A minibinder for a Roadblock/LC7/MglB family protein

This site poses a problem of mixed chemistry. Its helical surface is rich in alanine and serine, which offer little to grip, and its larger hydrophobic side chains sit among charges of both signs, beside a partly polar loop. A binder has to cover the greasy parts without stranding the polar ones. The target is a putative regulator of Ras-like GTPase activity from Rhodanobacteraceae, and the binder is an 88-residue helical miniprotein.

Target sequence: MSKVRPAKLSRELARKVLEGYGEVAGVQCAVLFSSDGFEIASHAADAAASARLAAIGSSLAALGTALAGEAGLGDFERTTIESNGGAVTIMRVGSSRSMSLAVVAGKDAVLGQLLWATQRCCQALAKLLDP

Starting binder: NDDDVDKAILITGIITIFLGVALIFLKIIDEGPNEEEFEEDMGKVKDKFKYYAKKLSPKNKKRLKRLYEEQKARARRFYNRAAAAAAA

All structures and binding effects here are model predictions, and none is an experimental finding. Each round mutates the parent, meaning the best design so far. Mutations always refer to the binder, and target residues are marked as such.

Round 1 combines Ile29Lys, Arg74Gln and Phe78Ser. In helix 1, Ile29 rests against target Ala51 and Arg52. In helix 3, Phe78 covers target Gly37, while Arg74 lies along target Asp36 and hydrogen-bonds to target Ser58, Ser59 and the Ser35 backbone. This variant is predicted to bind worse than the parent. It has no reliable bound pose, and with three contact residues changed together, the blame cannot be assigned.

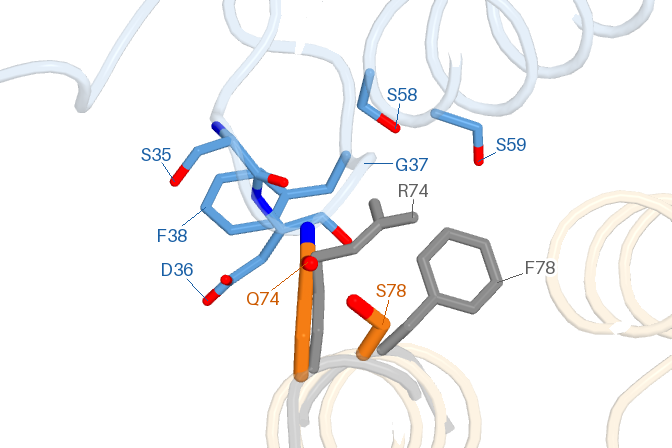
Arg74Gln and Phe78Ser, overlaid on the parent's pose near target Ser35 to Phe38, Ser58 and Ser59, with old side chains gray, new ones orange and target residues blue. Here and below, any dashes link polar atoms that lie close in one sampled model; the text follows the consensus of the predictions, so the two can differ.

Round 2 makes Arg74Ser alone, changing the residue that links the target's loop to its helical serines. Applied to the parent, the mutation disfavors binding in the model. No dependable pose emerges. Serine is probably too short to span those partners, and it lacks arginine's charge and array of hydrogen-bond donors.

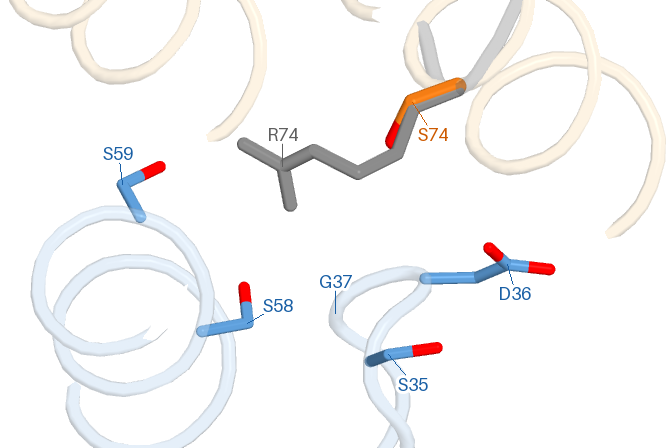
Arg74Ser, overlaid on the parent's pose near target Ser35, Asp36, Ser58 and Ser59.

Round 3 brings together Phe25Leu, Ile29Ala and Arg63Phe. Phe25, in helix 1, sits on target Ala55, Ile29 meets target Ala51 and Arg52, and Arg63, in helix 3, forms a salt bridge with target Glu70. The modeled complex suggests looser binding. Its placement is uncertain, and either lost packing or the lost charge pair could be responsible.

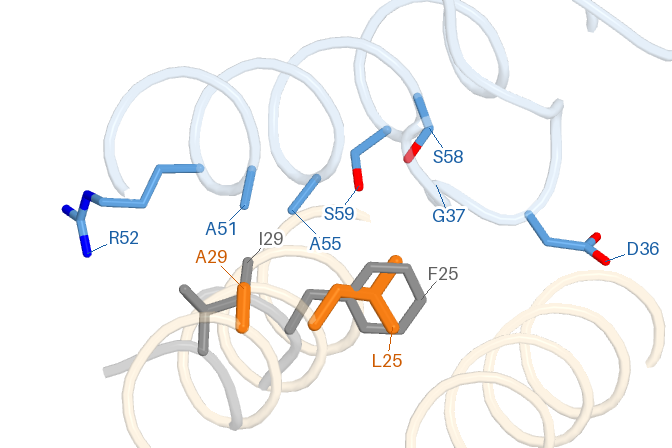
Phe25Leu and Ile29Ala near target Ala51, Arg52 and Ala55.

Round 4 tries Ala22Met, Ile29Val and Gln71Glu. Ala22, in helix 1, only grazes target Ser59, Ile29 lies against target Ala51 and Arg52, and Gln71, in helix 3, brushes target Ala62. Relative to the parent, the set strengthens the predicted association, and all three mutations are carried forward. Met22 now reaches target Ile56 and Ser59, while Val29 and Glu71 keep their predecessors' contacts. A flexible methionine plausibly fills space that alanine leaves empty, but this round cannot credit any single mutation.

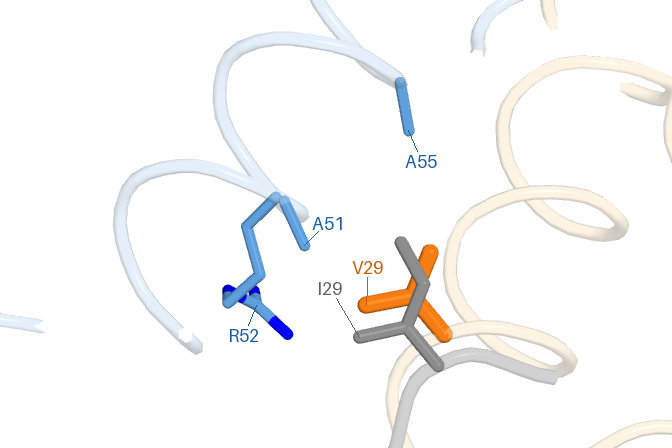
Ile29Val beside target Ala51, Arg52 and Ala55.

Round 5 tests Asp30Phe, at a helix 1 residue that forms a salt bridge with target Arg52. The variant is expected to bind worse. Phe30 leans on the arginine, but the charge pair is gone and binder Leu26 loses its own contact with that residue. An aromatic ring seems a poor substitute for a complementary charge here.

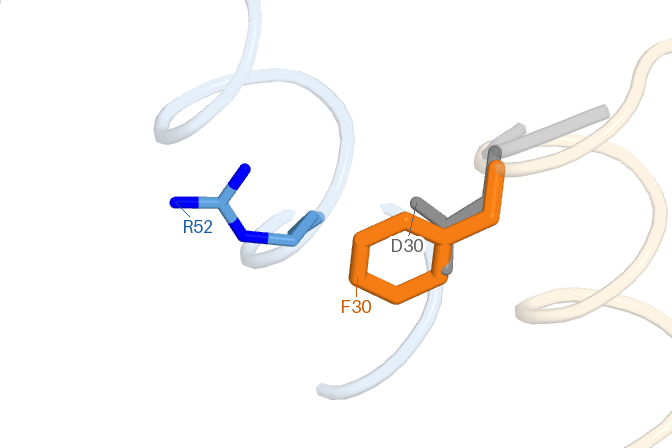
Asp30Phe beside target Arg52.

Round 6 makes Phe78Trp, enlarging the ring that covers target Gly37. Applied to the parent, it is computed to disfavor binding. Trp78 still covers the glycine and adds a hydrogen bond to its backbone, so the contacts do not explain the loss. An extra hydrogen bond is no guarantee of a better design.

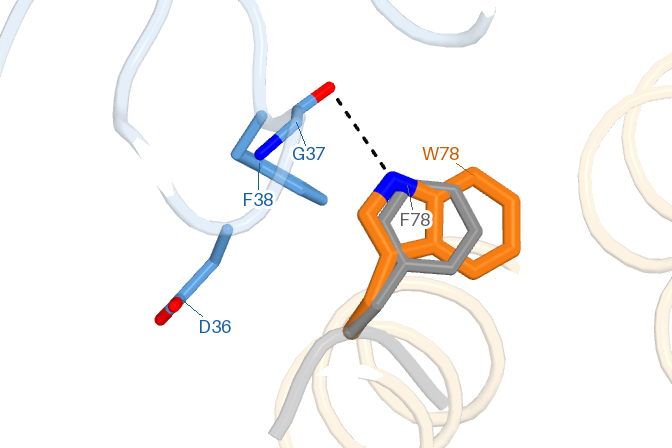
Phe78Trp beside target Asp36, Gly37 and Phe38.

Round 7 introduces Val21Thr at a helix 1 position with no consistent target contact. The modeled complex suggests essentially unchanged binding, and the parent stays. Thr21 also stays clear of the target, which, along with its valine-like shape, probably explains the indifference.

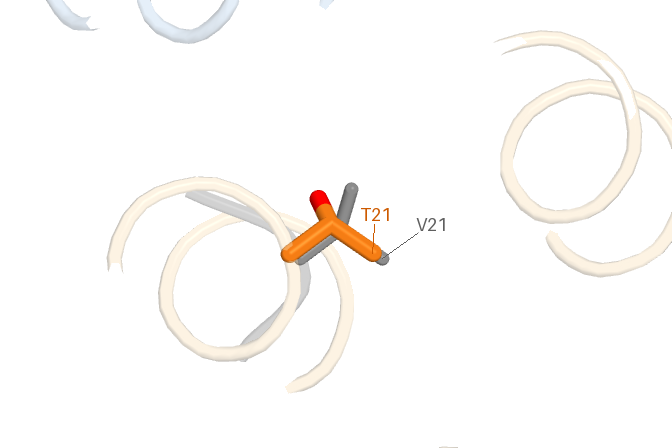
Val21Thr, with no target residue close enough to be drawn.

Round 8 tests Phe25Ile, replacing the ring over target Ala55. Relative to the parent, it weakens the predicted association. Ile25 still meets the alanine, and binder Phe78 even gains contact with target Phe38, so the contacts offer no clear cause. Isoleucine branches at its beta carbon, close to the backbone, which may fit poorly at this point in the helix.

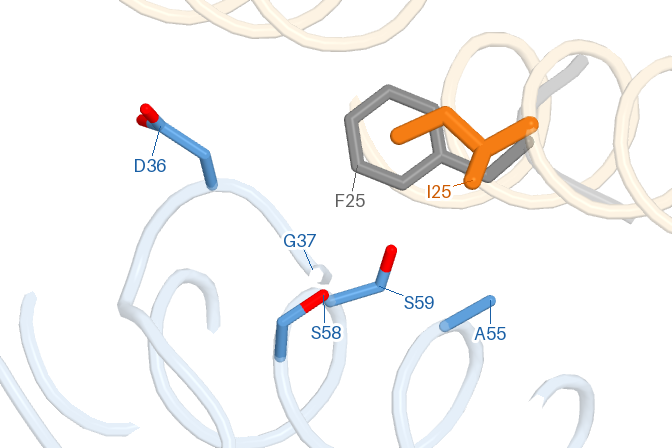
Phe25Ile near target Ala55, Ser58 and Ser59.

Round 9 puts Phe25Val at the same position, again facing target Ala55. This variant is predicted to bind far worse. The model cannot settle on a pose. Valine shares isoleucine's branching and has less reach, so it may bring the same awkward shape with less packing to compensate.

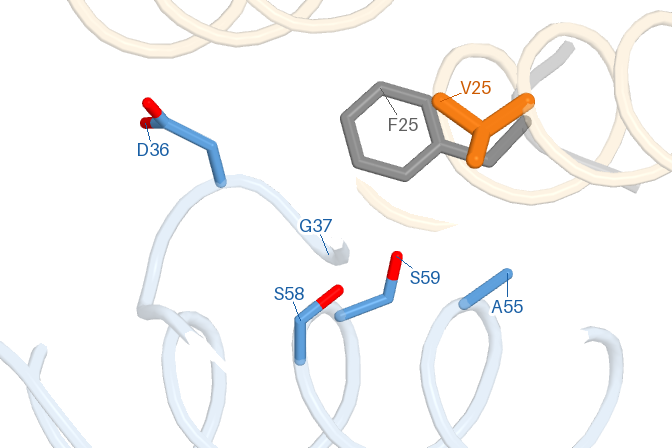
Phe25Val near target Ala55, Ser58 and Ser59.

Round 10 makes Phe18Trp in helix 1, where the phenylalanine nestles against target Ala62, Leu63 and Ala66. Applied to the parent, it strongly disfavors binding in the model. No trustworthy pose remains. The larger indole probably overfills this hydrophobic patch and holds the helices apart.

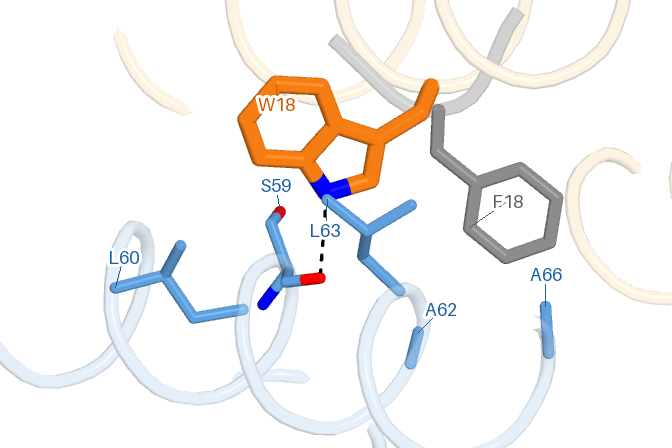
Phe18Trp near target Ala62, Leu63 and Ala66.

Round 11 tries Phe25Asn, placing a small amide where the ring meets target Ala55. The modeled complex suggests tighter binding, and this variant becomes the parent. Asn25 lightly touches target Asp36 and Ser59, and binder Phe78 gains contact with target Phe38. That gain also appears with Ile25, so it cannot be the whole explanation. More likely, a polar side chain without beta branching suits these polar neighbors better than the hydrophobic ones tried.

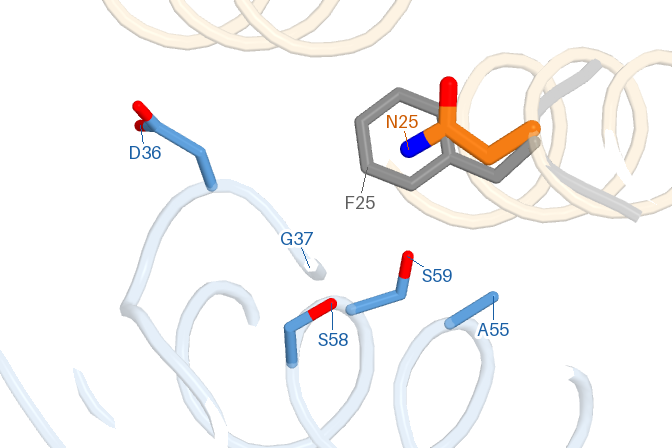
Phe25Asn near target Asp36, Ala55 and Ser59.

Round 12 combines Asp30Glu, Arg81Met and Ala82Val. Asp30 pairs with target Arg52, while in helix 3 Arg81 lies against target Phe38 and Ala82 skims it. Relative to the parent, the set greatly weakens the predicted association. The pose is unreliable. A longer acid might misalign the salt bridge, or valine might crowd the loop, but the effects cannot be separated.

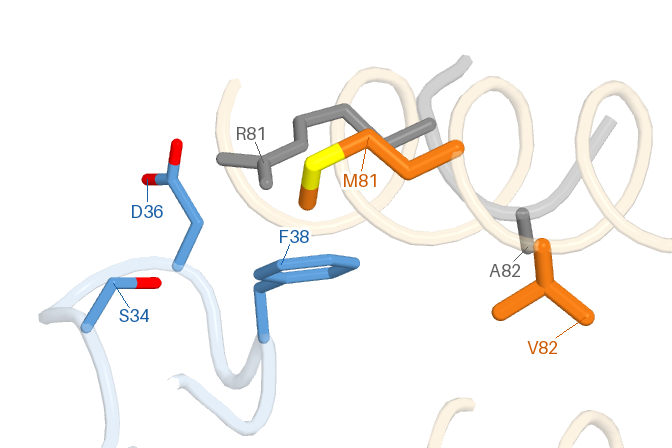
Arg81Met and Ala82Val near target Asp36 and Phe38.

Round 13 makes Arg81His, changing only the side chain that lies against target Phe38. The variant is expected to bind better and becomes the parent. His81 keeps that contact, while binder Phe78 loses its contact with the same ring. A compact imidazole may sit against phenylalanine at less cost than a long, flexible arginine, though the contacts alone do not show why.

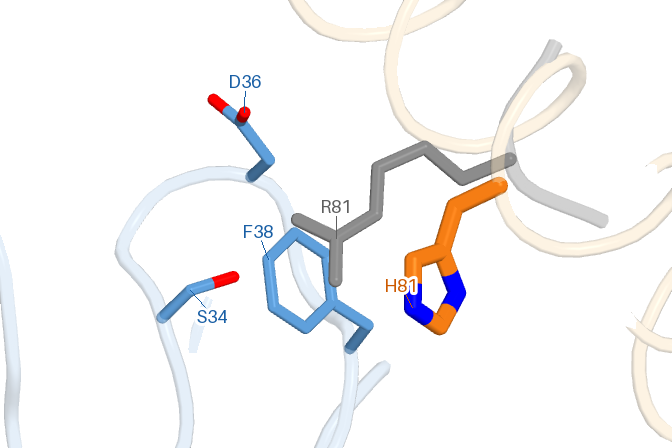
Arg81His near target Asp36 and Phe38.

Round 14 tests Phe78Arg, replacing the ring over target Gly37 with a positive charge. Applied to the parent, it is computed to disfavor binding heavily. Arg78 lies along target Asp36 and hydrogen-bonds to its backbone and to target Ser58 and Ser59. Binder Arg74 loses its hold on target Asp36, Ser59 and Ala62, and new contacts from binder Leu10, Asn25 and Arg74 itself do not make up the loss. The two arginines appear to compete for one polar site.

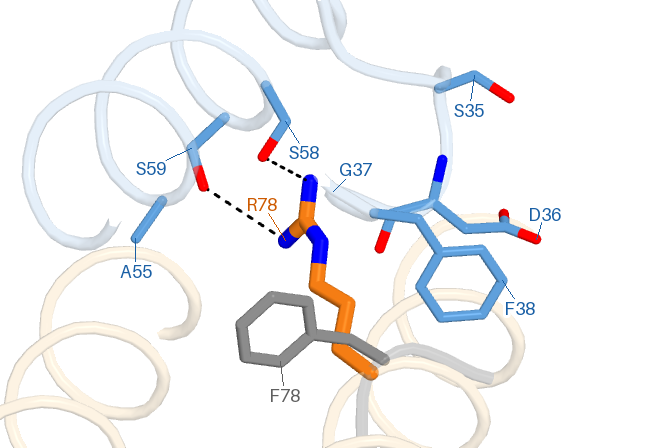
Phe78Arg near target Asp36, Gly37, Ser58 and Ser59.

Round 15 makes Arg63Phe alone, at the residue that pairs with target Glu70. The modeled complex suggests much looser binding. Phe63 touches the glutamate but cannot balance its charge. Binder Ile11, Ile14 and Phe18 also lose contact with target Leu67, Glu70 and Ala66, respectively, so the salt bridge may anchor this whole end of the interface.

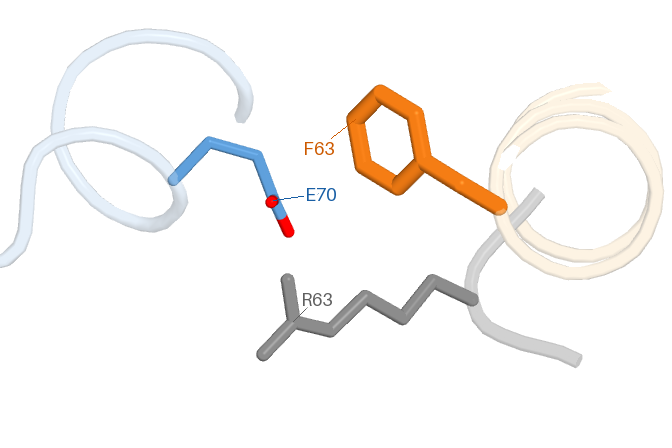
Arg63Phe beside target Glu70.

Round 16 combines Met22Ser, Leu26Val and Asp30Val along helix 1. Met22 meets target Ile56 and Ser59, Leu26 meets target Arg52 and Ile56, and Asp30 pairs with target Arg52. Relative to the parent, the set sharply weakens the predicted association. No convincing pose is found. Shortening both side chains over target Ile56 while removing a salt bridge probably strips away too much, though each mutation's share is unknown.

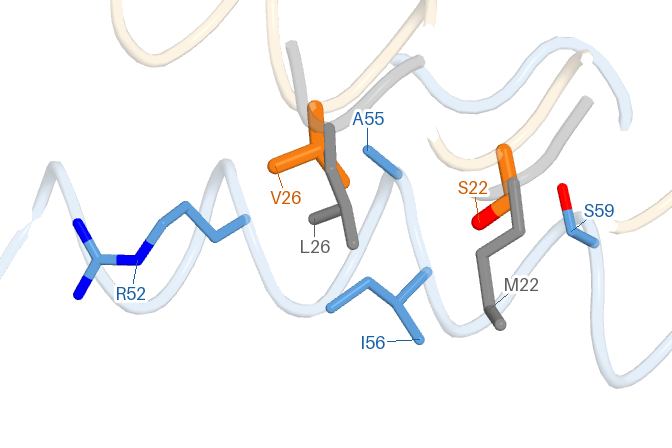
Met22Ser and Leu26Val near target Arg52, Ile56 and Ser59.

Round 17 tries Lys48Leu, Arg63Tyr and His81Arg. Lys48, in helix 2, has no lasting target contact, Arg63 pairs with target Glu70, and His81 rests on target Phe38. This variant is predicted to bind far worse. Leu48 stays off the target, Arg81 keeps the ring contact, and Tyr63 only grazes target Ala66, Gly69 and Glu70. Binder Ile11 and Ile14 lose their contacts and Arg74 slips off target Asp36, although Leu10 gains target Glu70. The echo of round 15 points to the missing salt bridge, but undoing His81 probably contributes too.

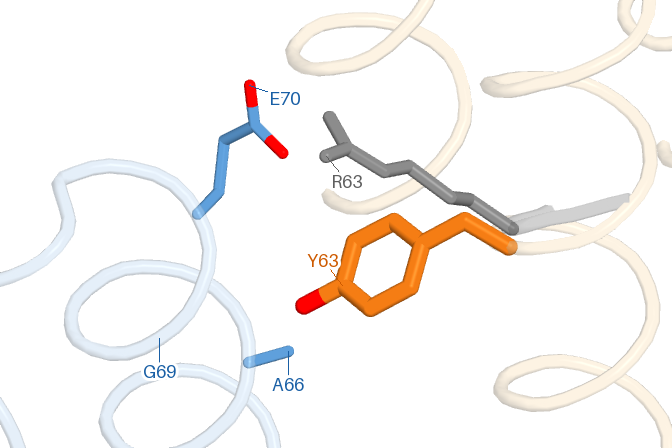
Arg63Tyr near target Ala66, Gly69 and Glu70.

Round 18 makes Glu71Gln, restoring the starting residue at a position that just brushes target Ala62. Applied to the parent, it strongly disfavors binding in the model. Gln71 makes the same faint contact, yet binder Ile11 loses target Leu67, and binder Arg74 loses target Asp36 and Ser59. The glutamate may act indirectly, its charge helping to position Arg74 one helical turn away. It may therefore also have contributed in round 4.

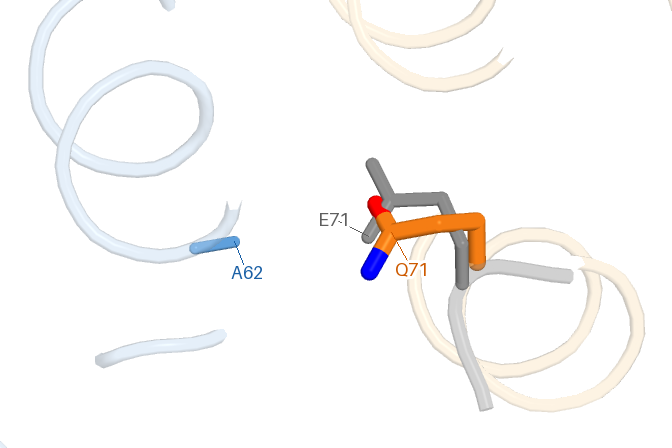
Glu71Gln near target Ala62.

The best design overall comes from round 13 and carries Ala22Met, Phe25Asn, Ile29Val, Gln71Glu and Arg81His. It is predicted to bind far better than the starting design, and its interface is modeled with confidence.

Final binder: NDDDVDKAILITGIITIFLGVMLINLKIVDEGPNEEEFEEDMGKVKDKFKYYAKKLSPKNKKRLKRLYEEEKARARRFYNHAAAAAAA

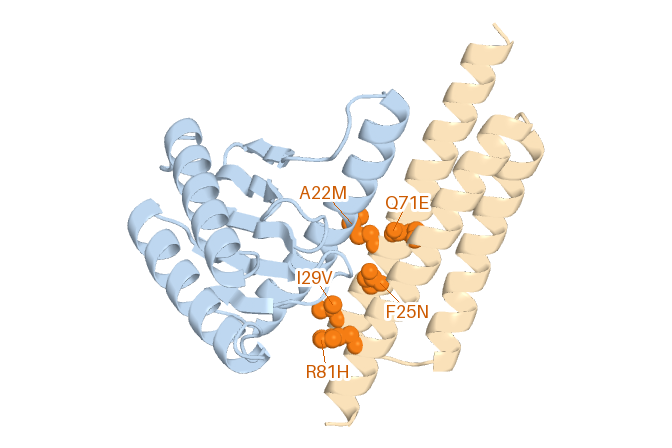
The final complex, with the target pale blue, the binder pale orange and side chains that differ from the start shown as orange spheres.

The predictions favor a hydrophobic stripe on binder helix 1, with a salt bridge at each end of the target's helical patch. Ile11, Ile14, Phe18, Met22, Leu26 and Val29 form the stripe, supported by Leu67 on helix 3, though few of these are tested alone. Asp30 answers target Arg52, and Arg63 answers target Glu70. Position 25 does best with a small polar amide.

Along the target's loop, the predictions favor Arg74 reaching the backbone and the nearby serines, with a negative charge at binder position 71. Arg77 keeps an untested salt bridge to target Asp36, Phe78 covers target Gly37, and a compact His81 meets target Phe38. They disfavor tryptophan at binder positions 18 and 78, beta-branched residues at 25, aromatic rings in place of the charges at 30 and 63, a short side chain at 74, and a competing arginine at 78.